Engineer: The target is FanG from Escherichia coli: QGATKSVQVPIRTEVKIPTCQLEIDSSIDFSFVKIEDIISSRATSKEANLNFRCDAHVDNVRIMFVPGSNRTSSDKRVMHSGTTGLGYSLQWSRASSGYSDIGFNTQYQWSDSDAYQNLLSGKLRLKPVSFPGESLSKEGKVSSTINIEVTYD

The starting design is a 91-residue minibinder: SRKANFTIFVLFGPLAADELLFQYDPNDVAQLRRELRRLQREFRDFEREAEEVLEEVDSPRQRRNLERSFEEVRESYEEAIEAVEELIRRN

Modelled complex:
Amino acid sequence: QGATKSVQVPIRTEVKIPTCQLEIDSSIDFSFVKIEDIISSRATSKEANLNFRCDAHVDNVRIMFVPGSNRTSSDKRVMHSGTTGLGYSLQWSRASSGYSDIGFNTQYQWSDSDAYQNLLSGKLRLKPVSFPGESLSKEGKVSSTINIEVTYD
Amino acid sequence: SRKANFTIFVLFGPLAADELLFQYDPNDVAQLRRELRRLQREFRDFEREAEEVLEEVDSPRQRRNLERSFEEVRESYEEAIEAVEELIRRN
Repeated sequence: QGATKSVQVPIRTEVKIPTCQLEIDSSIDFSFVKIEDIISSRATSKEANLNFRCDAHVDNVRIMFVPGSNRTSSDKRVMHSGTTGLGYSLQWSRASSGYSDIGFNTQYQWSDSDAYQNLLSGKLRLKPVSFPGESLSKEGKVSSTINIEVTYD
Repeated sequence: SRKANFTIFVLFGPLAADELLFQYDPNDVAQLRRELRRLQREFRDFEREAEEVLEEVDSPRQRRNLERSFEEVRESYEEAIEAVEELIRRN
């Protein structure tokens, strides 16, 4: 009976959790907006760029836009700004596709089904609008927030 | 699954300059002075809020971007205030 010499090699299983960052313009600035344009929903939109960058491939990337005010119109299409009567509507564009109207507090798919992705690009477009059921105030908070939640596997 | 969160600040400055001028009689000095005080009060409130926001921001990059955006809003207020001050000087 021959002796079988075996070498035990320790097997280390490392689970690499991707590190991801959301790169975004930190503010959108509306100056010199006419009240009539706000009321008629014809105010000029402003854009912000966003990029979701990871150090490894991630799957099933989803995005949701959450108003800091915690208030929206009933159809979720307009967030309350914190200033009576003033809201914002949001459009979103994935990479170079066209913009679509989106709802706040609603999750959207961001990633494609491509085999490898570690950078997703997009653009937001915000527009000042009347908040339904309120008369536009000339006084109030000068800033509002939108929280962006990105969920991925 | 995992989550990443970021905040966008949406800044709203004064009404357009022509909208401000249309809202009052340029020959009514009392009205012009009331509007000037309103703009100055709004500007002070903006400056206070901007300072509070900057104190809460952790990221140096986000702070720099916000400072630049706040400067743009400051310029808008300064332009609006100057427009009303000029109307007062003409009377």

What is the site like?

Analyst: It includes FanG's strand segments around Ile28 and Ile146, nearby loops, and a short helix at Ile35. All structures and outcomes here are computed, not measured. The starting design, our first incumbent, has no reliable pose.

Engineer: Would changing the binder's alanine 16 to glycine improve our hit?

Analyst: No, a setback is predicted. Glycine may loosen this loop, but neither version docks clearly enough to tell.

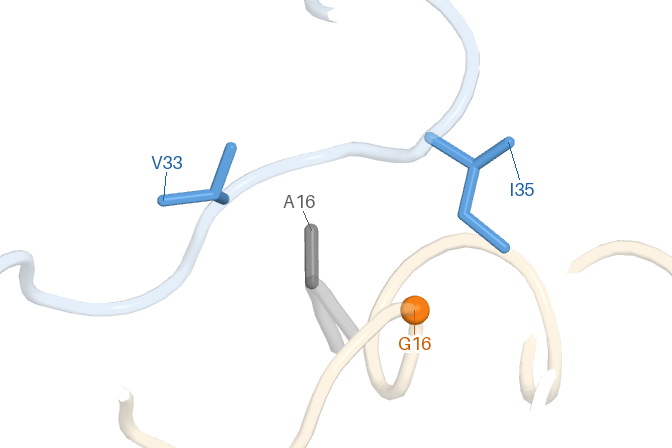
Alanine 16 (gray) to glycine (orange), with target Val33 and Ile35 (blue) and the old binder overlaid on the new pose. Only one of the repeated predictions is pictured each time, with dashes for its possible hydrogen bonds; only those that persist from model to model count as bonds in the text.

Engineer: What does phenylalanine 9 to serine do to the complex's strength?

Analyst: It is predicted to weaken it. Serine may suit the binder's strand less well, though there are no dependable contacts to consult.

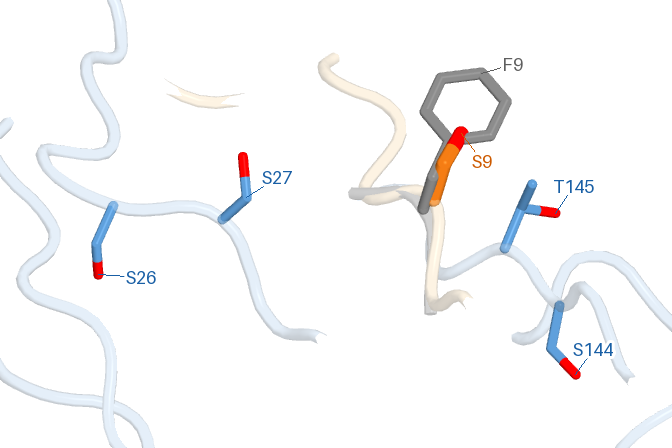
Phenylalanine 9 to serine, with target Ser26 and Thr145.

Engineer: Take phenylalanine 22 to glutamate, glutamate 49 to glutamine and glutamate 72 to asparagine. Is the effect on affinity positive, negative or null?

Analyst: Negative, by prediction. Each helix takes one change, and without a reliable pose the cause stays open.

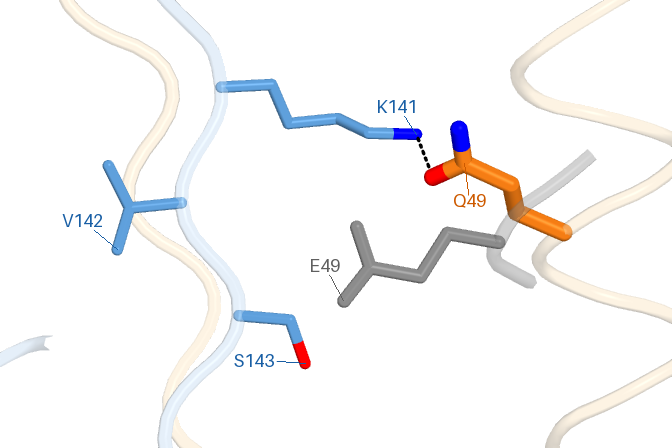
Glutamate 49 to glutamine, with target Val142 and Ser143.

Engineer: Are serine 1 to asparagine, phenylalanine 6 to tyrosine and glutamate 19 to serine likely to make the binder stickier?

Analyst: No, it is expected to be less sticky. These alter the binder's tip, strand and first helix, and its placement remains uncertain.

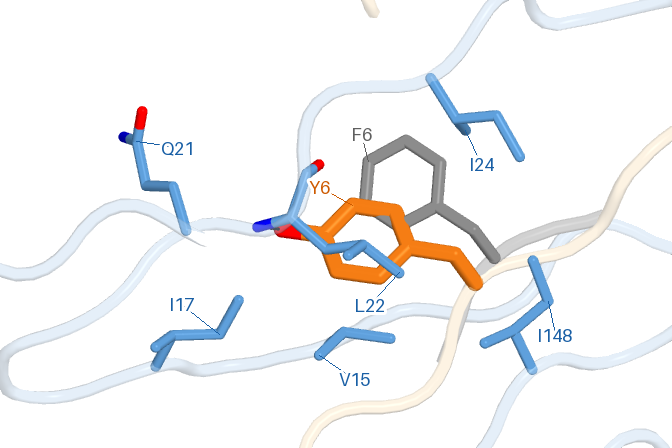
Phenylalanine 6 to tyrosine, with target Leu22 and Ile148.

Engineer: Would lysine 3 to tyrosine, phenylalanine 12 to valine and glutamate 19 to threonine improve on the incumbent?

Analyst: No, this is a predicted setback, so the starting design stays. The first two changes lie in the strand and the third in the first helix, with no trustworthy contacts to explain the result.

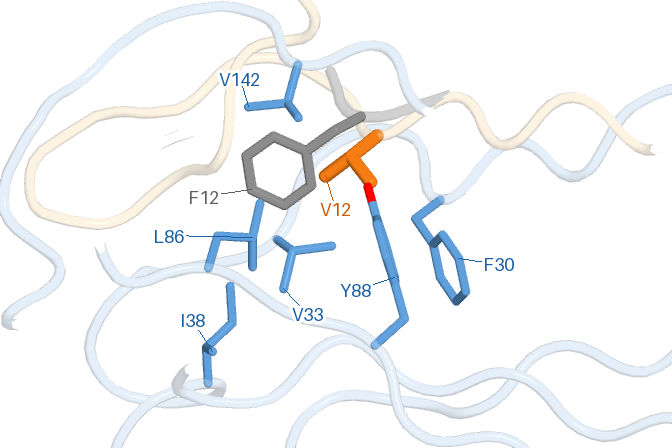
Phenylalanine 12 to valine, with target Phe30 and Tyr88.

Engineer: What does combining alanine 16 to glycine, phenylalanine 22 to glutamate and glutamate 72 to asparagine do to the complex?

Analyst: It greatly strengthens the modelled complex, and this variant becomes the incumbent. A clear pose appears: binder Glu22 forms a salt bridge with target Lys34, and Asn72 hydrogen-bonds to target Asp29, which the old glutamate may have repelled. Gly16 only grazes the target. All three changes appear in earlier losing variants, so the combination may matter, as may keeping binder Glu49.

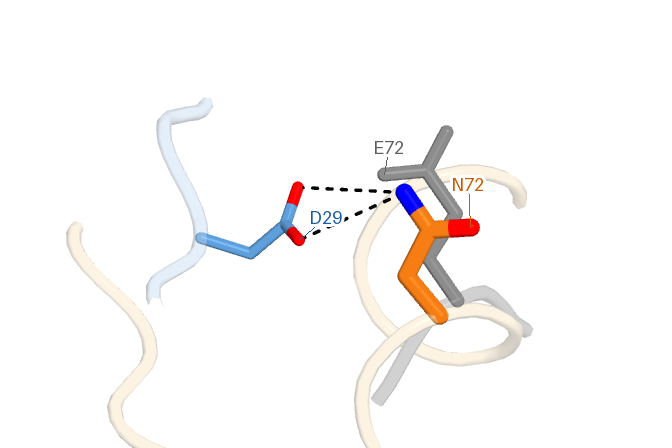
Glutamate 72 to asparagine, with target Asp29.

Engineer: How is affinity affected by phenylalanine 9 to tyrosine, valine 10 to phenylalanine and arginine 41 to isoleucine?

Analyst: The predicted effect is strongly negative, and the pose becomes unreliable. Binder Val10 nestles among target Phe30, Tyr88, Leu126 and Ile146, where a ring may not fit. Isoleucine also cannot reproduce Arg41's salt bridge to target Glu139.

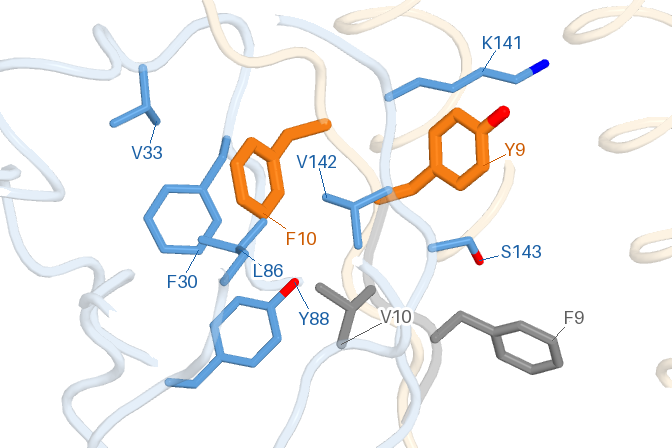
Valine 10 to phenylalanine and phenylalanine 9 to tyrosine, with target Phe30 and Tyr88, old binder overlaid on the new pose.

Engineer: Should serine 1 to arginine, phenylalanine 9 to threonine and glutamine 62 to leucine make it stickier?

Analyst: No, far less sticky in the prediction, with no settled pose. In the incumbent, Ser1 hardly reaches the target, while Phe9 rests on target Thr145 and Gln62, in the third helix, on target Ser26. Disturbing those latter contacts is a plausible cause.

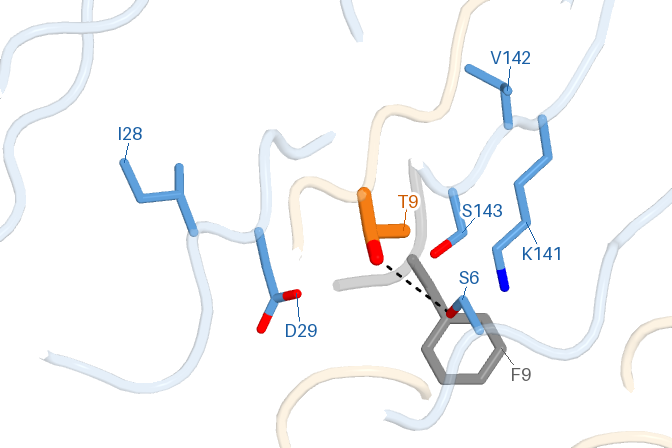
Phenylalanine 9 to threonine, with target Ile28 and Asp29, old binder overlaid on the new pose.

Engineer: Would switching to lysine 3 to glutamine, arginine 41 to histidine and asparagine 65 to tyrosine improve our hit?

Analyst: No, the predicted move is lateral, so the incumbent stays. Salt bridges to target Glu149 and Glu139 disappear, while binder Tyr65 gains a hydrogen bond to target Asp25 and packing nearby. Either those bridges matter little or the gains offset them.

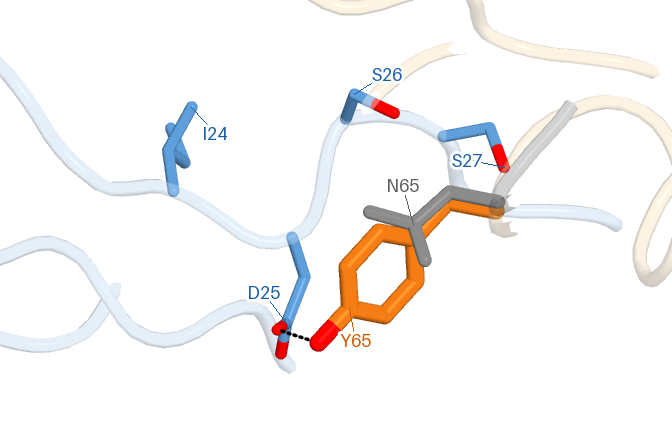
Asparagine 65 to tyrosine, with target Asp25 and Ser26.

Engineer: What does alanine 4 to serine do to the complex?

Analyst: It probably weakens it, though the prediction leaves doubt. This strand position keeps its backbone bond to target Val150, but a hydroxyl may suit the nonpolar surroundings poorly. Contacts also shift elsewhere, including loss of the salt bridge to target Lys34.

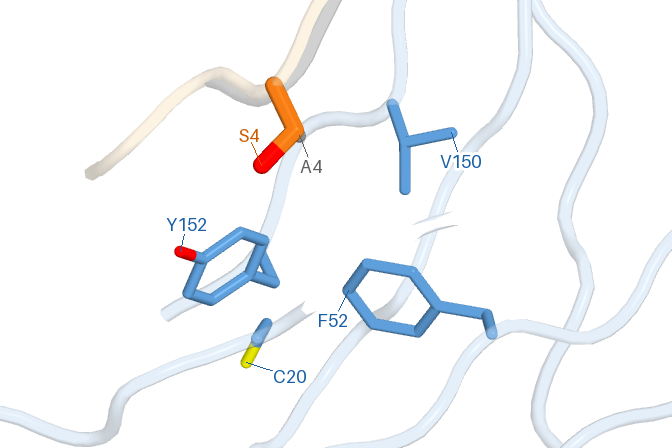
Alanine 4 to serine, with target Phe52, Val150 and Tyr152.

Engineer: Which way does affinity move with leucine 15 to isoleucine, aspartate 18 to serine and asparagine 65 to glutamine?

Analyst: The computed effect is positive, and all three carry forward. Binder Ser18, in the first helix, trades contact with target Lys34 for a hydrogen bond to the target's Phe32 backbone. Gln65 adds hydrogen bonds to target Ser26, perhaps through its longer reach. Loop residue Ile15 keeps target Ile35 and Lys138 but leaves Leu136. No single change can take the credit.

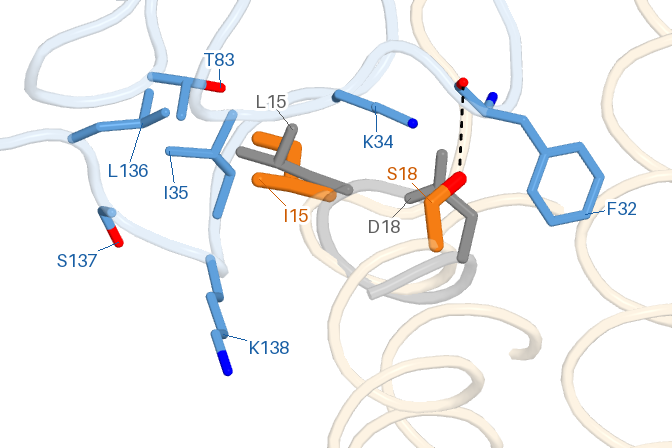
Leucine 15 to isoleucine and aspartate 18 to serine, with target Phe32, Lys34 and Ile35.

Engineer: Is the binder likely stickier with phenylalanine 6 to arginine, threonine 7 to methionine and valine 10 to proline?

Analyst: No, it is predicted to be much less sticky and cannot be placed reliably. Proline lacks the amide hydrogen used in strand pairing, which may break position 10's backbone bonding to target Ser144. Methionine also removes the hydroxyl of Thr7, which hydrogen-bonds to target Asn147.

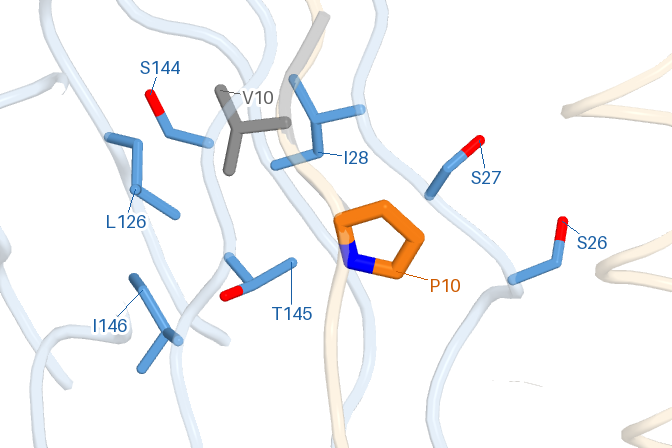
Valine 10 to proline, with target Ser144 and Ile146.

Engineer: Would a variant with phenylalanine 9 to histidine, valine 10 to alanine and glutamine 65 to alanine be an improvement?

Analyst: No, a large predicted setback, without a dependable pose. Alanine probably underfills the hydrophobic space around binder Val10, and it cannot make Gln65's side-chain bonds to target Ser26.

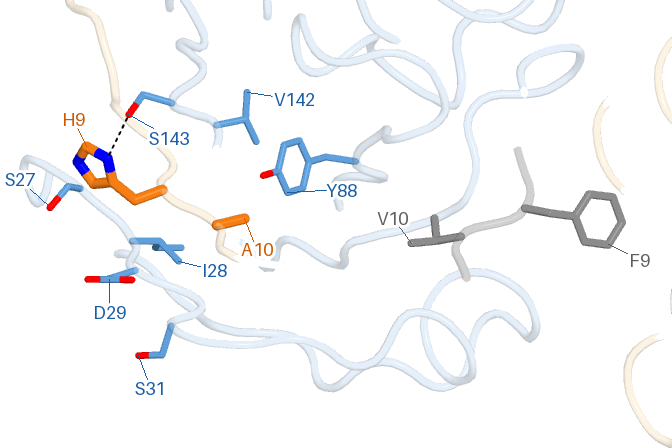
Valine 10 to alanine and phenylalanine 9 to histidine, with target Ile28 and Tyr88, old binder overlaid on the new pose.

Engineer: What do arginine 2 to leucine, phenylalanine 12 to isoleucine and serine 76 to alanine do to the complex?

Analyst: They sharply weaken predicted binding and leave the pose uncertain. Binder Phe12 sits among target Phe30, Val33, Leu86, Tyr88 and Pro128, a pocket isoleucine may fill poorly. Arg2's packing against target Tyr152 and Ser76's hydrogen bond to target Ser31 could matter too.

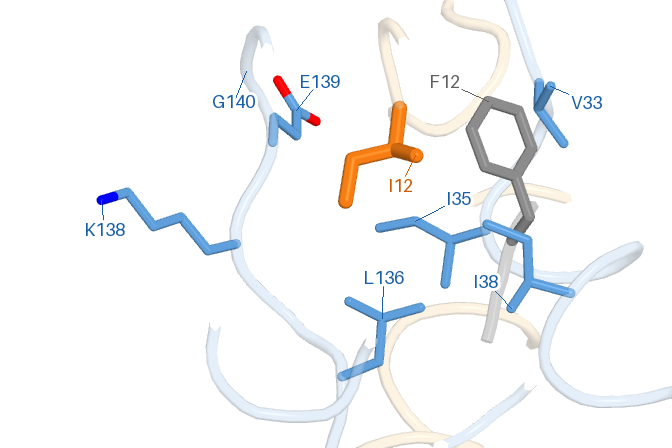
Phenylalanine 12 to isoleucine, with target Val33 and Ile38, old binder overlaid on the new pose.

Engineer: Is the effect of phenylalanine 6 to glutamate positive, negative or null?

Analyst: Positive for predicted affinity, making this the incumbent. Binder Glu6 keeps the backbone bond to target Ile148 and contact with Leu22, while exchanging target Gln21 for Ile24. Its methylene groups may supply enough packing, but the contacts do not clearly explain the gain.

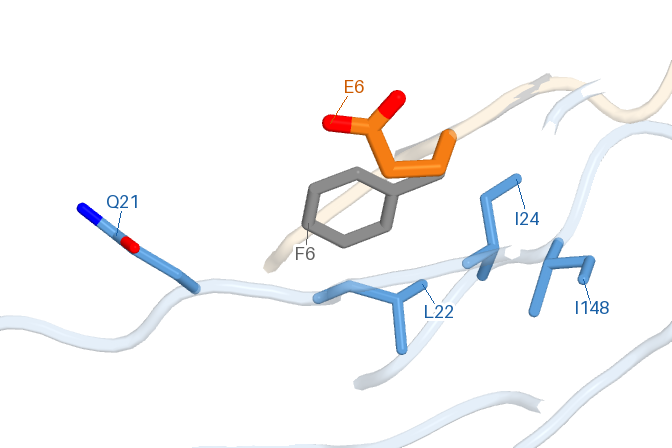
Phenylalanine 6 to glutamate, with target Gln21, Leu22, Ile24 and Ile148.

Engineer: Are valine 10 to tyrosine, glutamate 19 to tyrosine and glutamate 49 to serine likely to add stickiness?

Analyst: No, far less is expected, and no clear pose remains. Tyrosine may crowd the space that valine fits. The incumbent's Glu19 hydrogen-bonds to the target's Ile35 backbone, and its Glu49 to target Val142 and Ser143, which serine may be too short to reach.

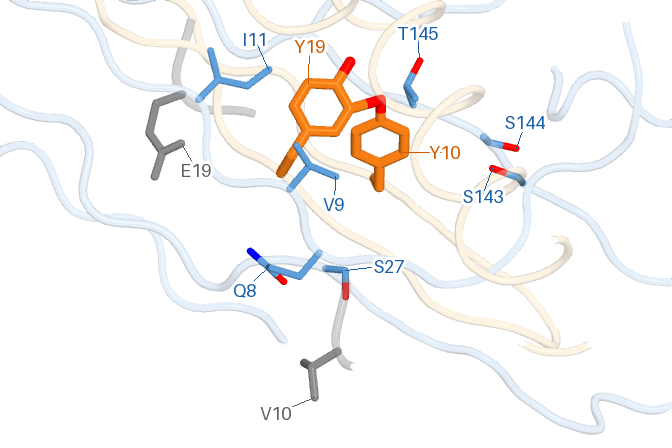
Valine 10 and glutamate 19 to tyrosine, with target Ser143 and Ser144, old binder overlaid on the new pose.

Engineer: Would threonine 7 to isoleucine, phenylalanine 9 to histidine and leucine 11 to asparagine improve our hit?

Analyst: No, a major setback is predicted, although the strand stays paired. Binder Ile7 loses the hydrogen bond to target Asn147, and His9 shifts from target Thr145 to Ser27. Asn11 replaces packing against target Asp29 and Ser143 with hydrogen bonds, which may not repay the cost of burying polar groups.

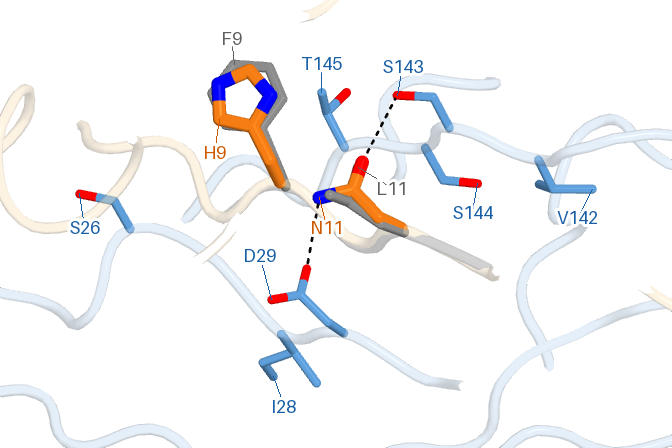
Leucine 11 to asparagine and phenylalanine 9 to histidine, with target Asp29, Ser143 and Thr145.

Engineer: Which design comes out best overall?

Analyst: The variant carrying Glu6, Ile15, Gly16, Ser18, Glu22, Gln65 and Asn72, predicted to bind far better than the start: SRKANETIFVLFGPIGASELLEQYDPNDVAQLRRELRRLQREFRDFEREAEEVLEEVDSPRQRRQLERSFENVRESYEEAIEAVEELIRRN

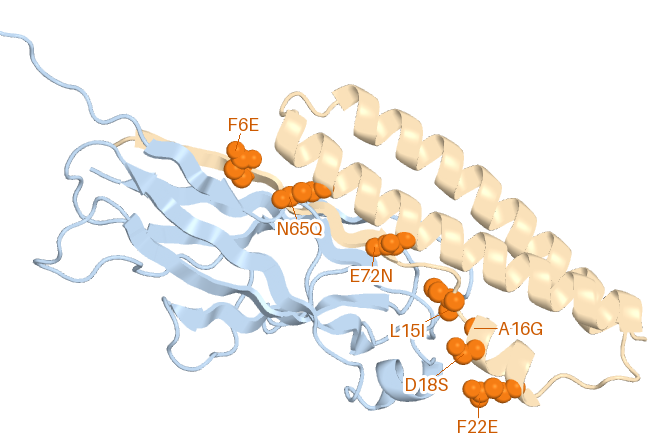
The final complex, with the target pale blue, the binder pale orange and side chains that differ from the start as orange spheres.

Engineer: What does FanG want from a binder?

Analyst: The predictions favor a strand, binder residues 2 to 12, whose backbone pairs with target Val142 to Tyr152 on one side and Ser26 to Phe30 on the other. Binder Ile8, compact Val10 and aromatic Phe12 fill the hydrophobic surface there, with Phe9 and Leu11 packing alongside and Thr7 supplying a hydrogen bond. Glutamate is favored over phenylalanine at position 6, and alanine probably over serine at 4.

Around the strand, they favor matched polar groups on the helices: binder Glu22 opposite target Lys34, neutral Asn72 beside target Asp29, and hydrogen bonds from binder Ser18, Glu19, Glu49 and Gln65. They disfavor variants that put a ring, alanine or proline at position 10, shrink Phe12, or make positions 9 and 11 more polar. Most of those changes come in groups, so the preference at each position remains an inference.